Interviewer: The target is a DsrE/DsrF-like family protein: MSGKIAIVINSGWDQKDKVTSGLHVAKRIFDAKEENQIDAVEVFLFTGAVKLLESVPPEVDKTLTELREAGLMVGACSNQVNNWKLTDPATKYSINLEFARDAFSRYAREGYTVLTF

The starting nanobody is: EVQLVESGGGLVQPGRSLTLSCAASGSIHGDDPAGWYRQAPGKQRELVAAILDYGSNYADSVKGRFTISRDNAKNSIYLQMNSLRPEDTALYYCARYDRRRRSRGYWGQGTQVTVSS

Folding the sequences together gives this model.
């Protein structure tokens, strides 16, 4: 009896409401996971959201820091982070680097409900 | 099924050192994210150190004094704490994530570190 939710954030700062909503709802699901019977919550940054690591807006910095402190798993596409030379900011937020193909395949194999922003 | 057991805490004088250990029972992949968190009375839990497959992340307050390490043969992570200060007093938790098999994070019950004259 367990739910698993993956919040995949594809949007960049030109769609800031999607980015902030995705990060905030992930934290709220995590905080209420026992009440709502959620076994796992992950965030995965892709494309536009990875580009945010070049110059992290203050609201995103605050929320990624909160996710890091809570121990909520935040991942990002390994190829994009490496190709765009963003490992230093990724390290700051303790972001797990994973090939997107492996992360998305794991979500399917492990029965995650994937929500995209 | 994974259990995490922290050890190595205790009462020490300022300036002294401690090594915390966190042993995992069960299978956890050696390159999965792992870390140490701490919580002082009346404060929120905070990340102390994280070990990633591409680097390590430390709280600013412990940089240069604390070192996280991993020994995959013993399925363990360690926190070497040097030059301890009274503000390092906290309950220290080990956290490990099994992203390949179970897609959920594991936390230990904590080991107390008290730094006092």
């Amino acid at each position: 009896m367990s739910g698993k939710i993956a919040i995949v954030i594809n949007s960049g700062w030109d769609q800031k409401d999607k980015v902030t909503s995705g990060l905030h709802v992930a934290k709220r699901i995590f905080d209420a996971k026992e009440e709502n019977q959620i076994d796992a919550v992950e965030v995965f940054l892709f494309t536009g959201a990875v580009k945010l690591l070049e110059s992290v807006p203050p609201e995103v910095d605050k929320t990624l820091t909160e996710l890091r402190e809570a121990g909520l798993m935040v991942g990002a596409c390994s190829n994009q982070v490496n190709n765009w030379k963003l490992t230093d900011p990724a390290t700051k937020y303790s972001i797990n680097l994973e090939f997107a193909r492996d992360a998305f395949s794991r979500y399917a194999r492990e029965g995650y409900t994937v929500l995209t922003f | 099924e994974v259990q995490l057991v922290e050890s190595g805490g205790g009462l020490v004088q300022p300036g002294r050192s401690l090594t915390l250990s966190c042993a995992a029972s069960g299978s956890i992949h050696g390159d999965d994210p792992a870390g140490w968190y701490r919580q002082a009375p009346g404060k929120q839990r905070e990340l102390v150190a994280a070990i990633l497959d591409y680097g390590s992340n430390y709280a600013d307050s412990v940089k240069g004094r604390f070192t996280i390490s991993r020994d995959n043969a013993k399925n363990s992570i360690y926190l070497q704490m040097n030059s301890l200060r009274p503000e390092d007093t906290a309950l220290y938790y080990c956290a490990r994530y099994d992203r390949r098999r179970r897609s959920r994070g594991y936390w230990g019950q904590g080991t107390q570190v008290t730094v006092s004259s």

All structures and binding outcomes here are computed predictions, not measurements.

Is Y54M/S56F/R99H predicted to impair the nanobody's binding?

Designer: Yes, predicted binding is severely impaired, and no reliable pose emerges. Numbering each chain sequentially, binder Tyr54 in CDR2 originally hydrogen-bonds to the backbone of target Ala90 and Ile95, which methionine's side chain cannot do. Binder Arg99 in CDR3 lies against target Met73, Asn96 and Glu98, while binder Ser56 is peripheral. Losing the tyrosine or arginine could explain the drop.

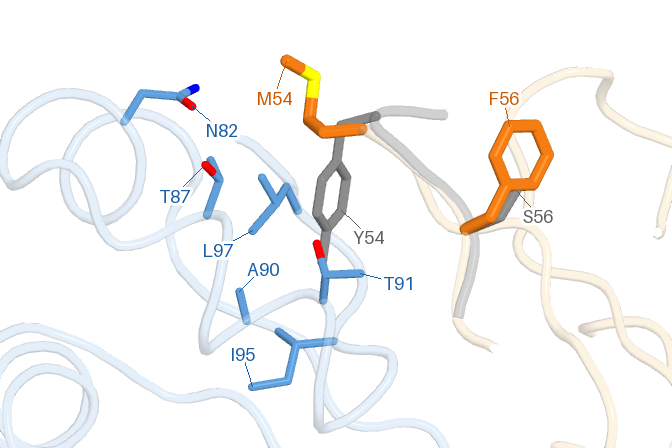
Y54M and S56F are overlaid on the earlier pose, with old side chains gray, new ones orange, and target residues, including Ala90 and Ile95, blue. The close-ups each come from a single predicted structure, whose polar contacts are dashed; some don't hold up in repeat predictions, and the text doesn't count them.

Interviewer: Is L52V/R100I/R104G expected to be a stronger binder?

Designer: No, it is predicted to be far weaker. Binder Leu52 originally rests on target Ser94, binder Arg104 forms a salt bridge with target Asp39, and binder Arg100 makes only glancing contact. Valine shortens the reach and glycine may loosen CDR3, but without a dependable pose the cause is uncertain.

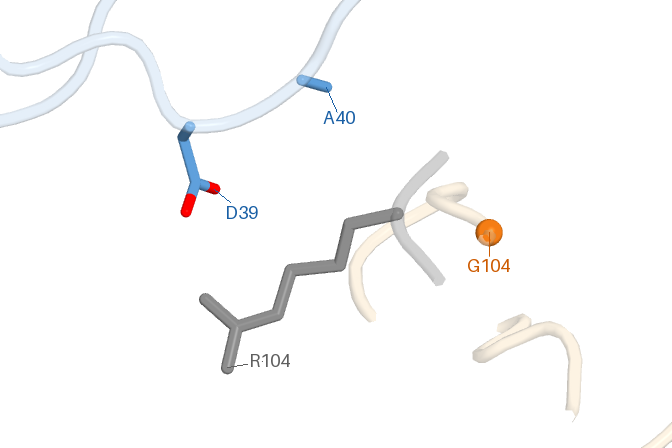
R104G is overlaid on the earlier pose near target Asp39 and Ala40.

Interviewer: Is Y97L/R99S/S103L predicted to be the better binder?

Designer: No, predicted much worse, with no convincing placement. The original CDR3 residues hydrogen-bond to target Glu42, Asn96 and Arg106. Two leucines and a short serine may disturb too much of the loop at once.

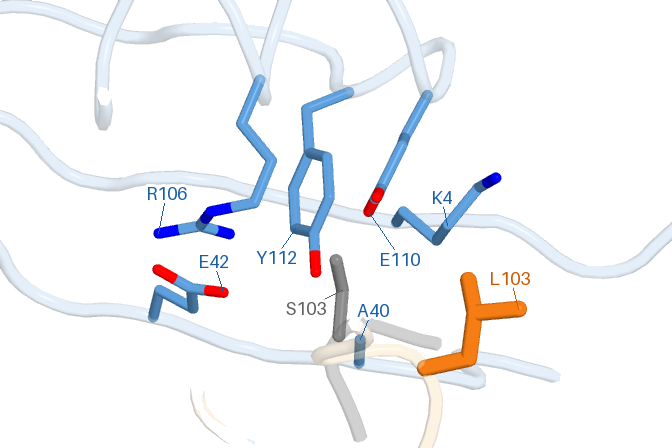
S103L is shown with target Arg106 and Tyr112.

Interviewer: How would you describe the impact of A50N/R99D/R104H?

Designer: Strongly negative in the prediction, which settles on no clear pose. Binder Ala50 only grazes target Ser94, but the two arginines sit by target Glu98 and Asp39. Aspartate at binder position 99 may be repelled by that glutamate. The start remains the working design.

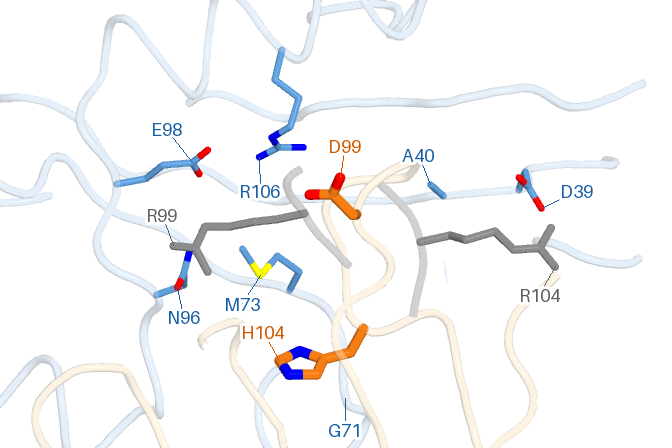
R99D and R104H are overlaid on the earlier pose near target Asp39 and Glu98.

Interviewer: Is S56T/Y97M/R104M predicted to impair binding?

Designer: No, predicted binding improves greatly, and this candidate becomes the working design. The pose shifts. Binder position 104 gives up its salt bridge to target Asp39, and the methionine settles against target Gly71 and Met73, with a backbone-to-backbone hydrogen bond to that glycine. Binder position 97 leaves target Glu42 and Met73 for Asn96, while binder Thr56 stays peripheral.

Elsewhere, binder Pro33 moves onto target Met73 and binder Arg102 reaches target Glu42. A flexible, nonpolar side chain at 104 plausibly suits its new patch, though no mutation earns the credit alone.

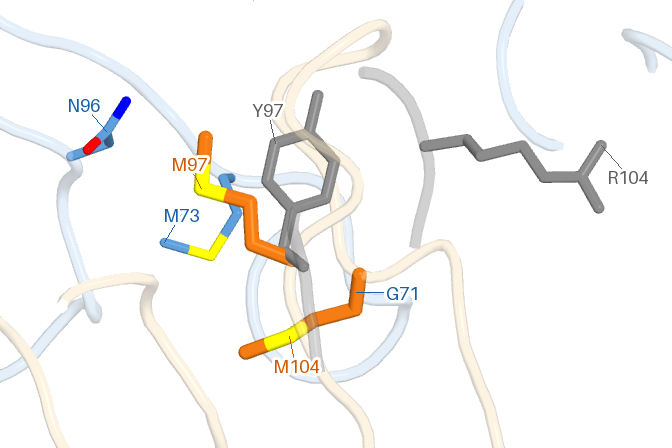
R104M and Y97M are shown near target Gly71, Met73 and Asn96, with the old binder overlaid on the new pose.

Interviewer: Is Y54L/N57D/S103L expected to bind more strongly?

Designer: No, it is modelled as far weaker, with no trustworthy pose. Leucine lacks binder Tyr54's hydroxyl. Binder Asn57 hydrogen-bonds to the backbone of target Lys92, and aspartate lacks its amide donor. Since binder Ser103 hardly meets the target, I suspect the two CDR2 mutations.

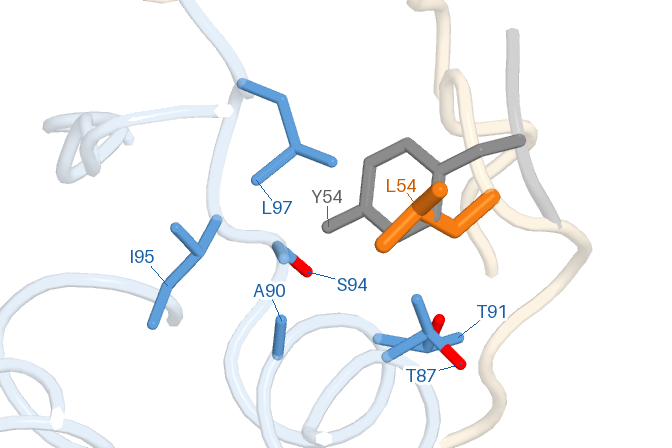
Y54L is shown with target Ala90, Ile95 and Leu97.

Interviewer: Is G30S/T56S/R100S predicted to be better?

Designer: No, predicted comparable, so the working design stays. Binder position 30 has no lasting contact, and 56 and 100 only skim the target before and after. Binder Arg102 gains a salt bridge to target Glu42 while binder Arg101 loses a hydrogen bond to target Asp39, changes that may offset each other.

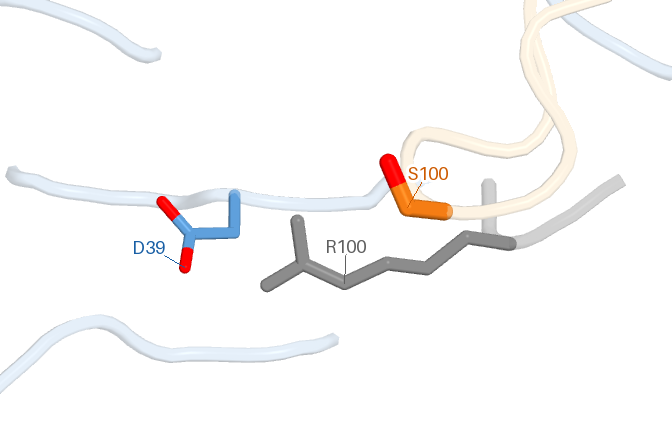
R100S is shown with target Asp39.

Interviewer: What impact does T56S/M97F/S103Q have?

Designer: Negligible, by the prediction, and it isn't carried forward. Binder position 97 trades target Asn96 for Met73, binder Gln103 reaches target Phe30, and binder Ser56 remains at the edge. A new contact need not bring a predicted gain.

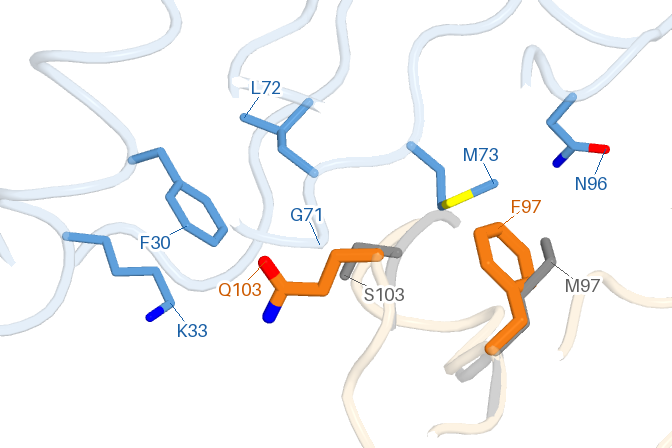
S103Q and M97F are shown with target Phe30, Met73 and Asn96.

Interviewer: Is L52D/G55S/N57R expected to impair binding?

Designer: Yes, predicted binding falls sharply, and the pose is unresolved. Binder Leu52 covers target Thr91 and Ser94, where aspartate could bury an unpaired charge. Arginine may be too long for binder Asn57's place against target Thr91 and Lys92. Binder Gly55 makes little contact, though replacing it could strain the loop.

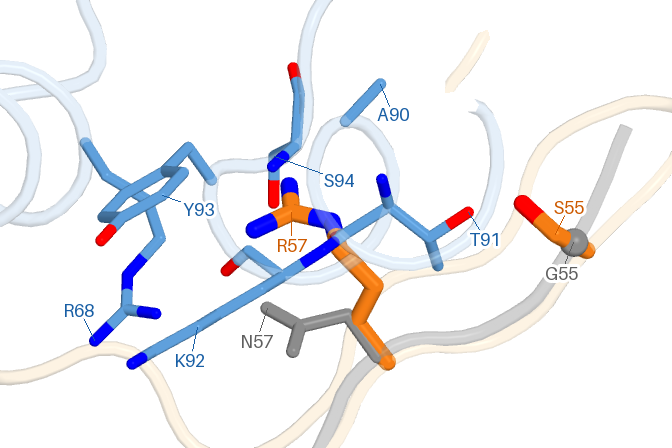
N57R and G55S are overlaid on the earlier pose near target Thr91 and Lys92.

Interviewer: Is Y54V/T56L/R102W modelled as a stronger binder?

Designer: No, it is predicted to be much weaker. Binder Val54 still touches target Thr91 and Leu97, but loses the tyrosine's hydrogen bonds to the backbone. Binder Trp102 lies against target Glu42, Glu98 and Arg106, without the arginine's salt bridge to Glu98. Binder Leu56 remains marginal. Nonpolar contact seems a poor substitute for those polar interactions.

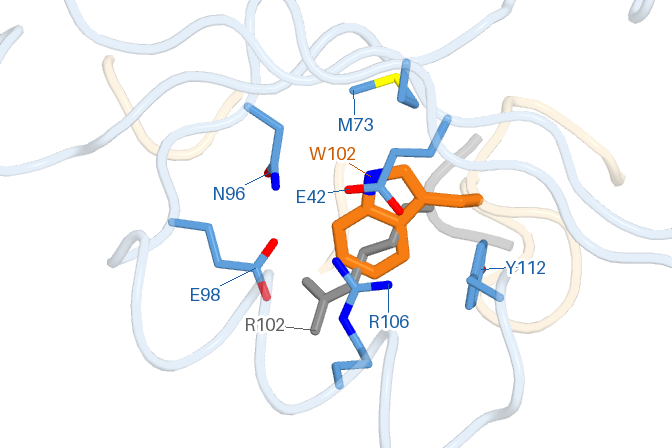
R102W is shown with target Glu42, Glu98 and Arg106.

Interviewer: Is L52N/R100S/S103T predicted to be the better binder?

Designer: No, predicted far worse, and it cannot be placed reliably. Binder Arg100 and Ser103 only brush the target, and R100S also appears in a comparable candidate. That points tentatively to binder Leu52, whose nonpolar fit against target Thr91 and Ser94 asparagine may not reproduce.

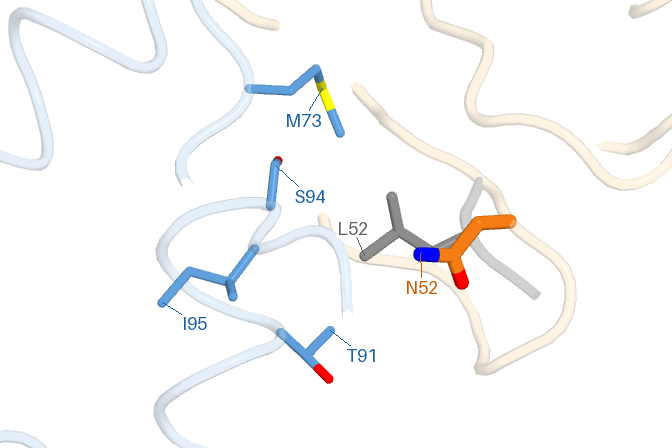
L52N is overlaid on the earlier pose near target Thr91 and Ser94.

Interviewer: How would you describe the impact of Y54N/T56V/R100K?

Designer: Very negative, as computed. Binder Asn54 hydrogen-bonds to target Thr91, but the bonds to the backbone of target Ala90 and Ile95 are gone. Binder Val56 and Lys100 stay marginal, while binder Pro33 and Met104 lose contact with target Met73. Polarity alone seems insufficient at 54, where tyrosine's reach probably matters too.

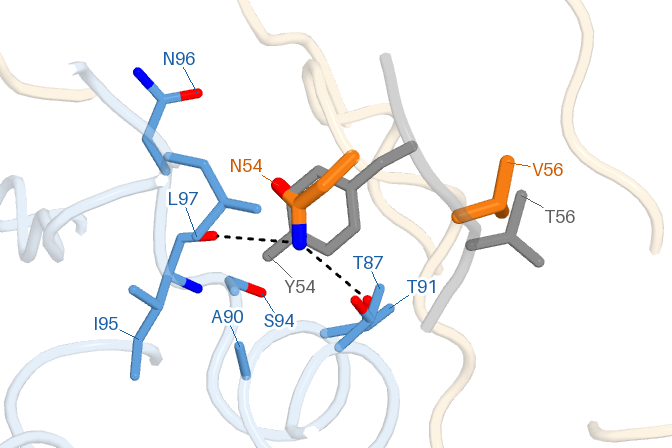
Y54N and T56V are shown with target Ala90, Thr91 and Ile95.

Interviewer: Is P33T/N57H/R102D predicted to impair binding?

Designer: Yes, the predicted loss is large, with no credible pose. The mutations disturb binder Pro33 on target Met73, binder Asn57 on target Lys92, and binder Arg102 beside target Glu42 and Glu98. Aspartate would probably be repelled by those glutamates, although any of the three mutations could contribute.

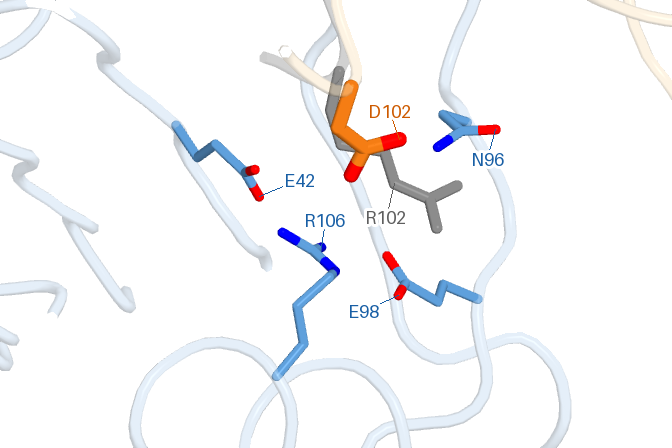
R102D is overlaid on the earlier pose near target Glu42 and Glu98.

Interviewer: Is D53S/M97Y/S103E expected to be a stronger binder?

Designer: Yes, predicted stronger, and it becomes the working design. Where serine made little contact, binder Glu103 rests against target Phe30 and forms a salt bridge with target Lys33. Binder position 97, tyrosine again, moves from target Asn96 to Met73, and binder Arg102 adds a salt bridge to target Glu42. Binder position 53 has no steady contact either way. Better charge pairing is a plausible explanation.

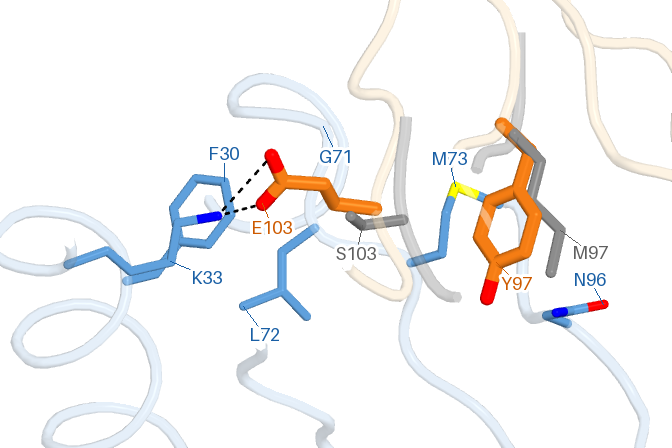
S103E and M97Y are shown with target Phe30, Lys33 and Met73.

Interviewer: Is H29F/Y97F/E103Q predicted to be better?

Designer: No, predicted worse. Binder Phe97 keeps the contact with target Met73, and binder position 29 stays out of the interface. Binder Gln103 still meets target Phe30 but loses the salt bridge to target Lys33. That suggests the charge matters, though binder Arg45 and Asn57 also lose hydrogen bonds to the target's backbone.

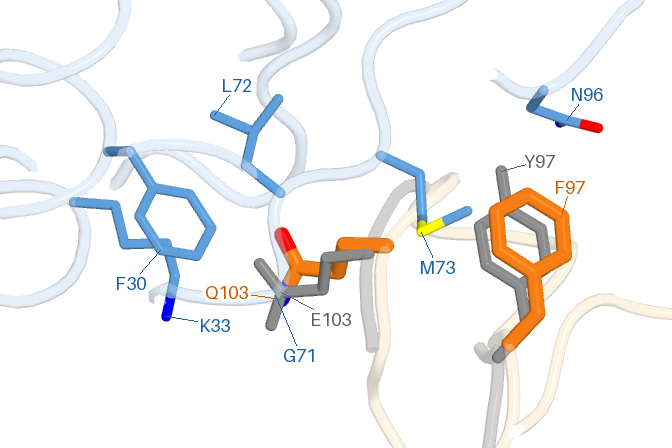
E103Q and Y97F are shown with target Phe30, Lys33 and Met73.

Interviewer: What is the impact of P33N/T56K/R102F?

Designer: Strongly negative, according to the prediction. Binder Asn33 adds a hydrogen bond to target Asn96, binder Phe102 gains a backbone hydrogen bond with target Met73, and binder Lys56 stays peripheral. But the salt bridges to target Glu42 and Glu98 disappear, which probably outweighs those gains.

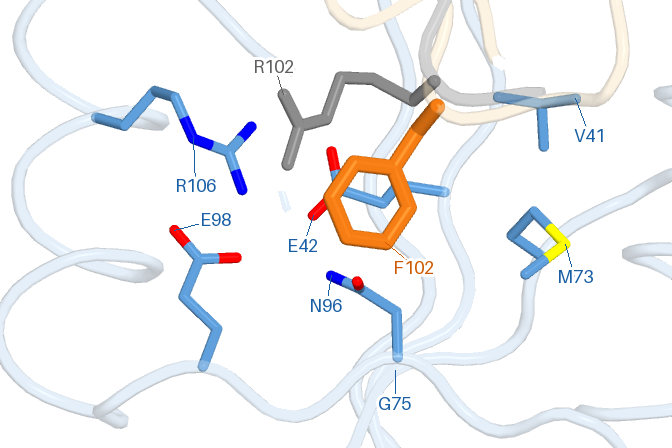
R102F is shown with target Glu42, Met73 and Glu98.

Interviewer: Which design is best overall?

Designer: The one carrying D53S/S56T/S103E/R104M relative to the start, which it is predicted to outperform by far: EVQLVESGGGLVQPGRSLTLSCAASGSIHGDDPAGWYRQAPGKQRELVAAILSYGTNYADSVKGRFTISRDNAKNSIYLQMNSLRPEDTALYYCARYDRRRREMGYWGQGTQVTVSS

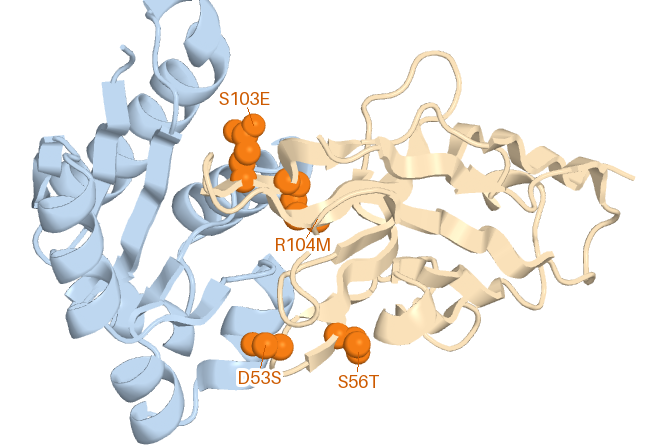
The final complex shows the target in pale blue, the binder in pale orange, and side chains differing from the start as orange spheres.

Interviewer: What does this target want from a binder?

Designer: In the binder's CDR2, the predictions favor nonpolar Leu52, with Tyr54 and Asn57 hydrogen-bonding to the target's backbone between Ala90 and Ile95. In CDR3, they favor a positive charge at 102 for target Glu42 and Glu98, a negative one at 103 for target Lys33, and methionine at 104. That methionine joins binder Pro33 and Tyr97 around target Met73. Framework Tyr37, Arg45 and Leu47, never varied, hold the target's helix from Arg68 to Ala70.

Binder positions 56, 97 and 100 appear more tolerant. Because the mutations come in groups, each preference is an inference, but the predictions argue against replacing binder Tyr54, Asn57 or Arg99, making position 52 smaller or polar, or removing the charges at 102 and 103.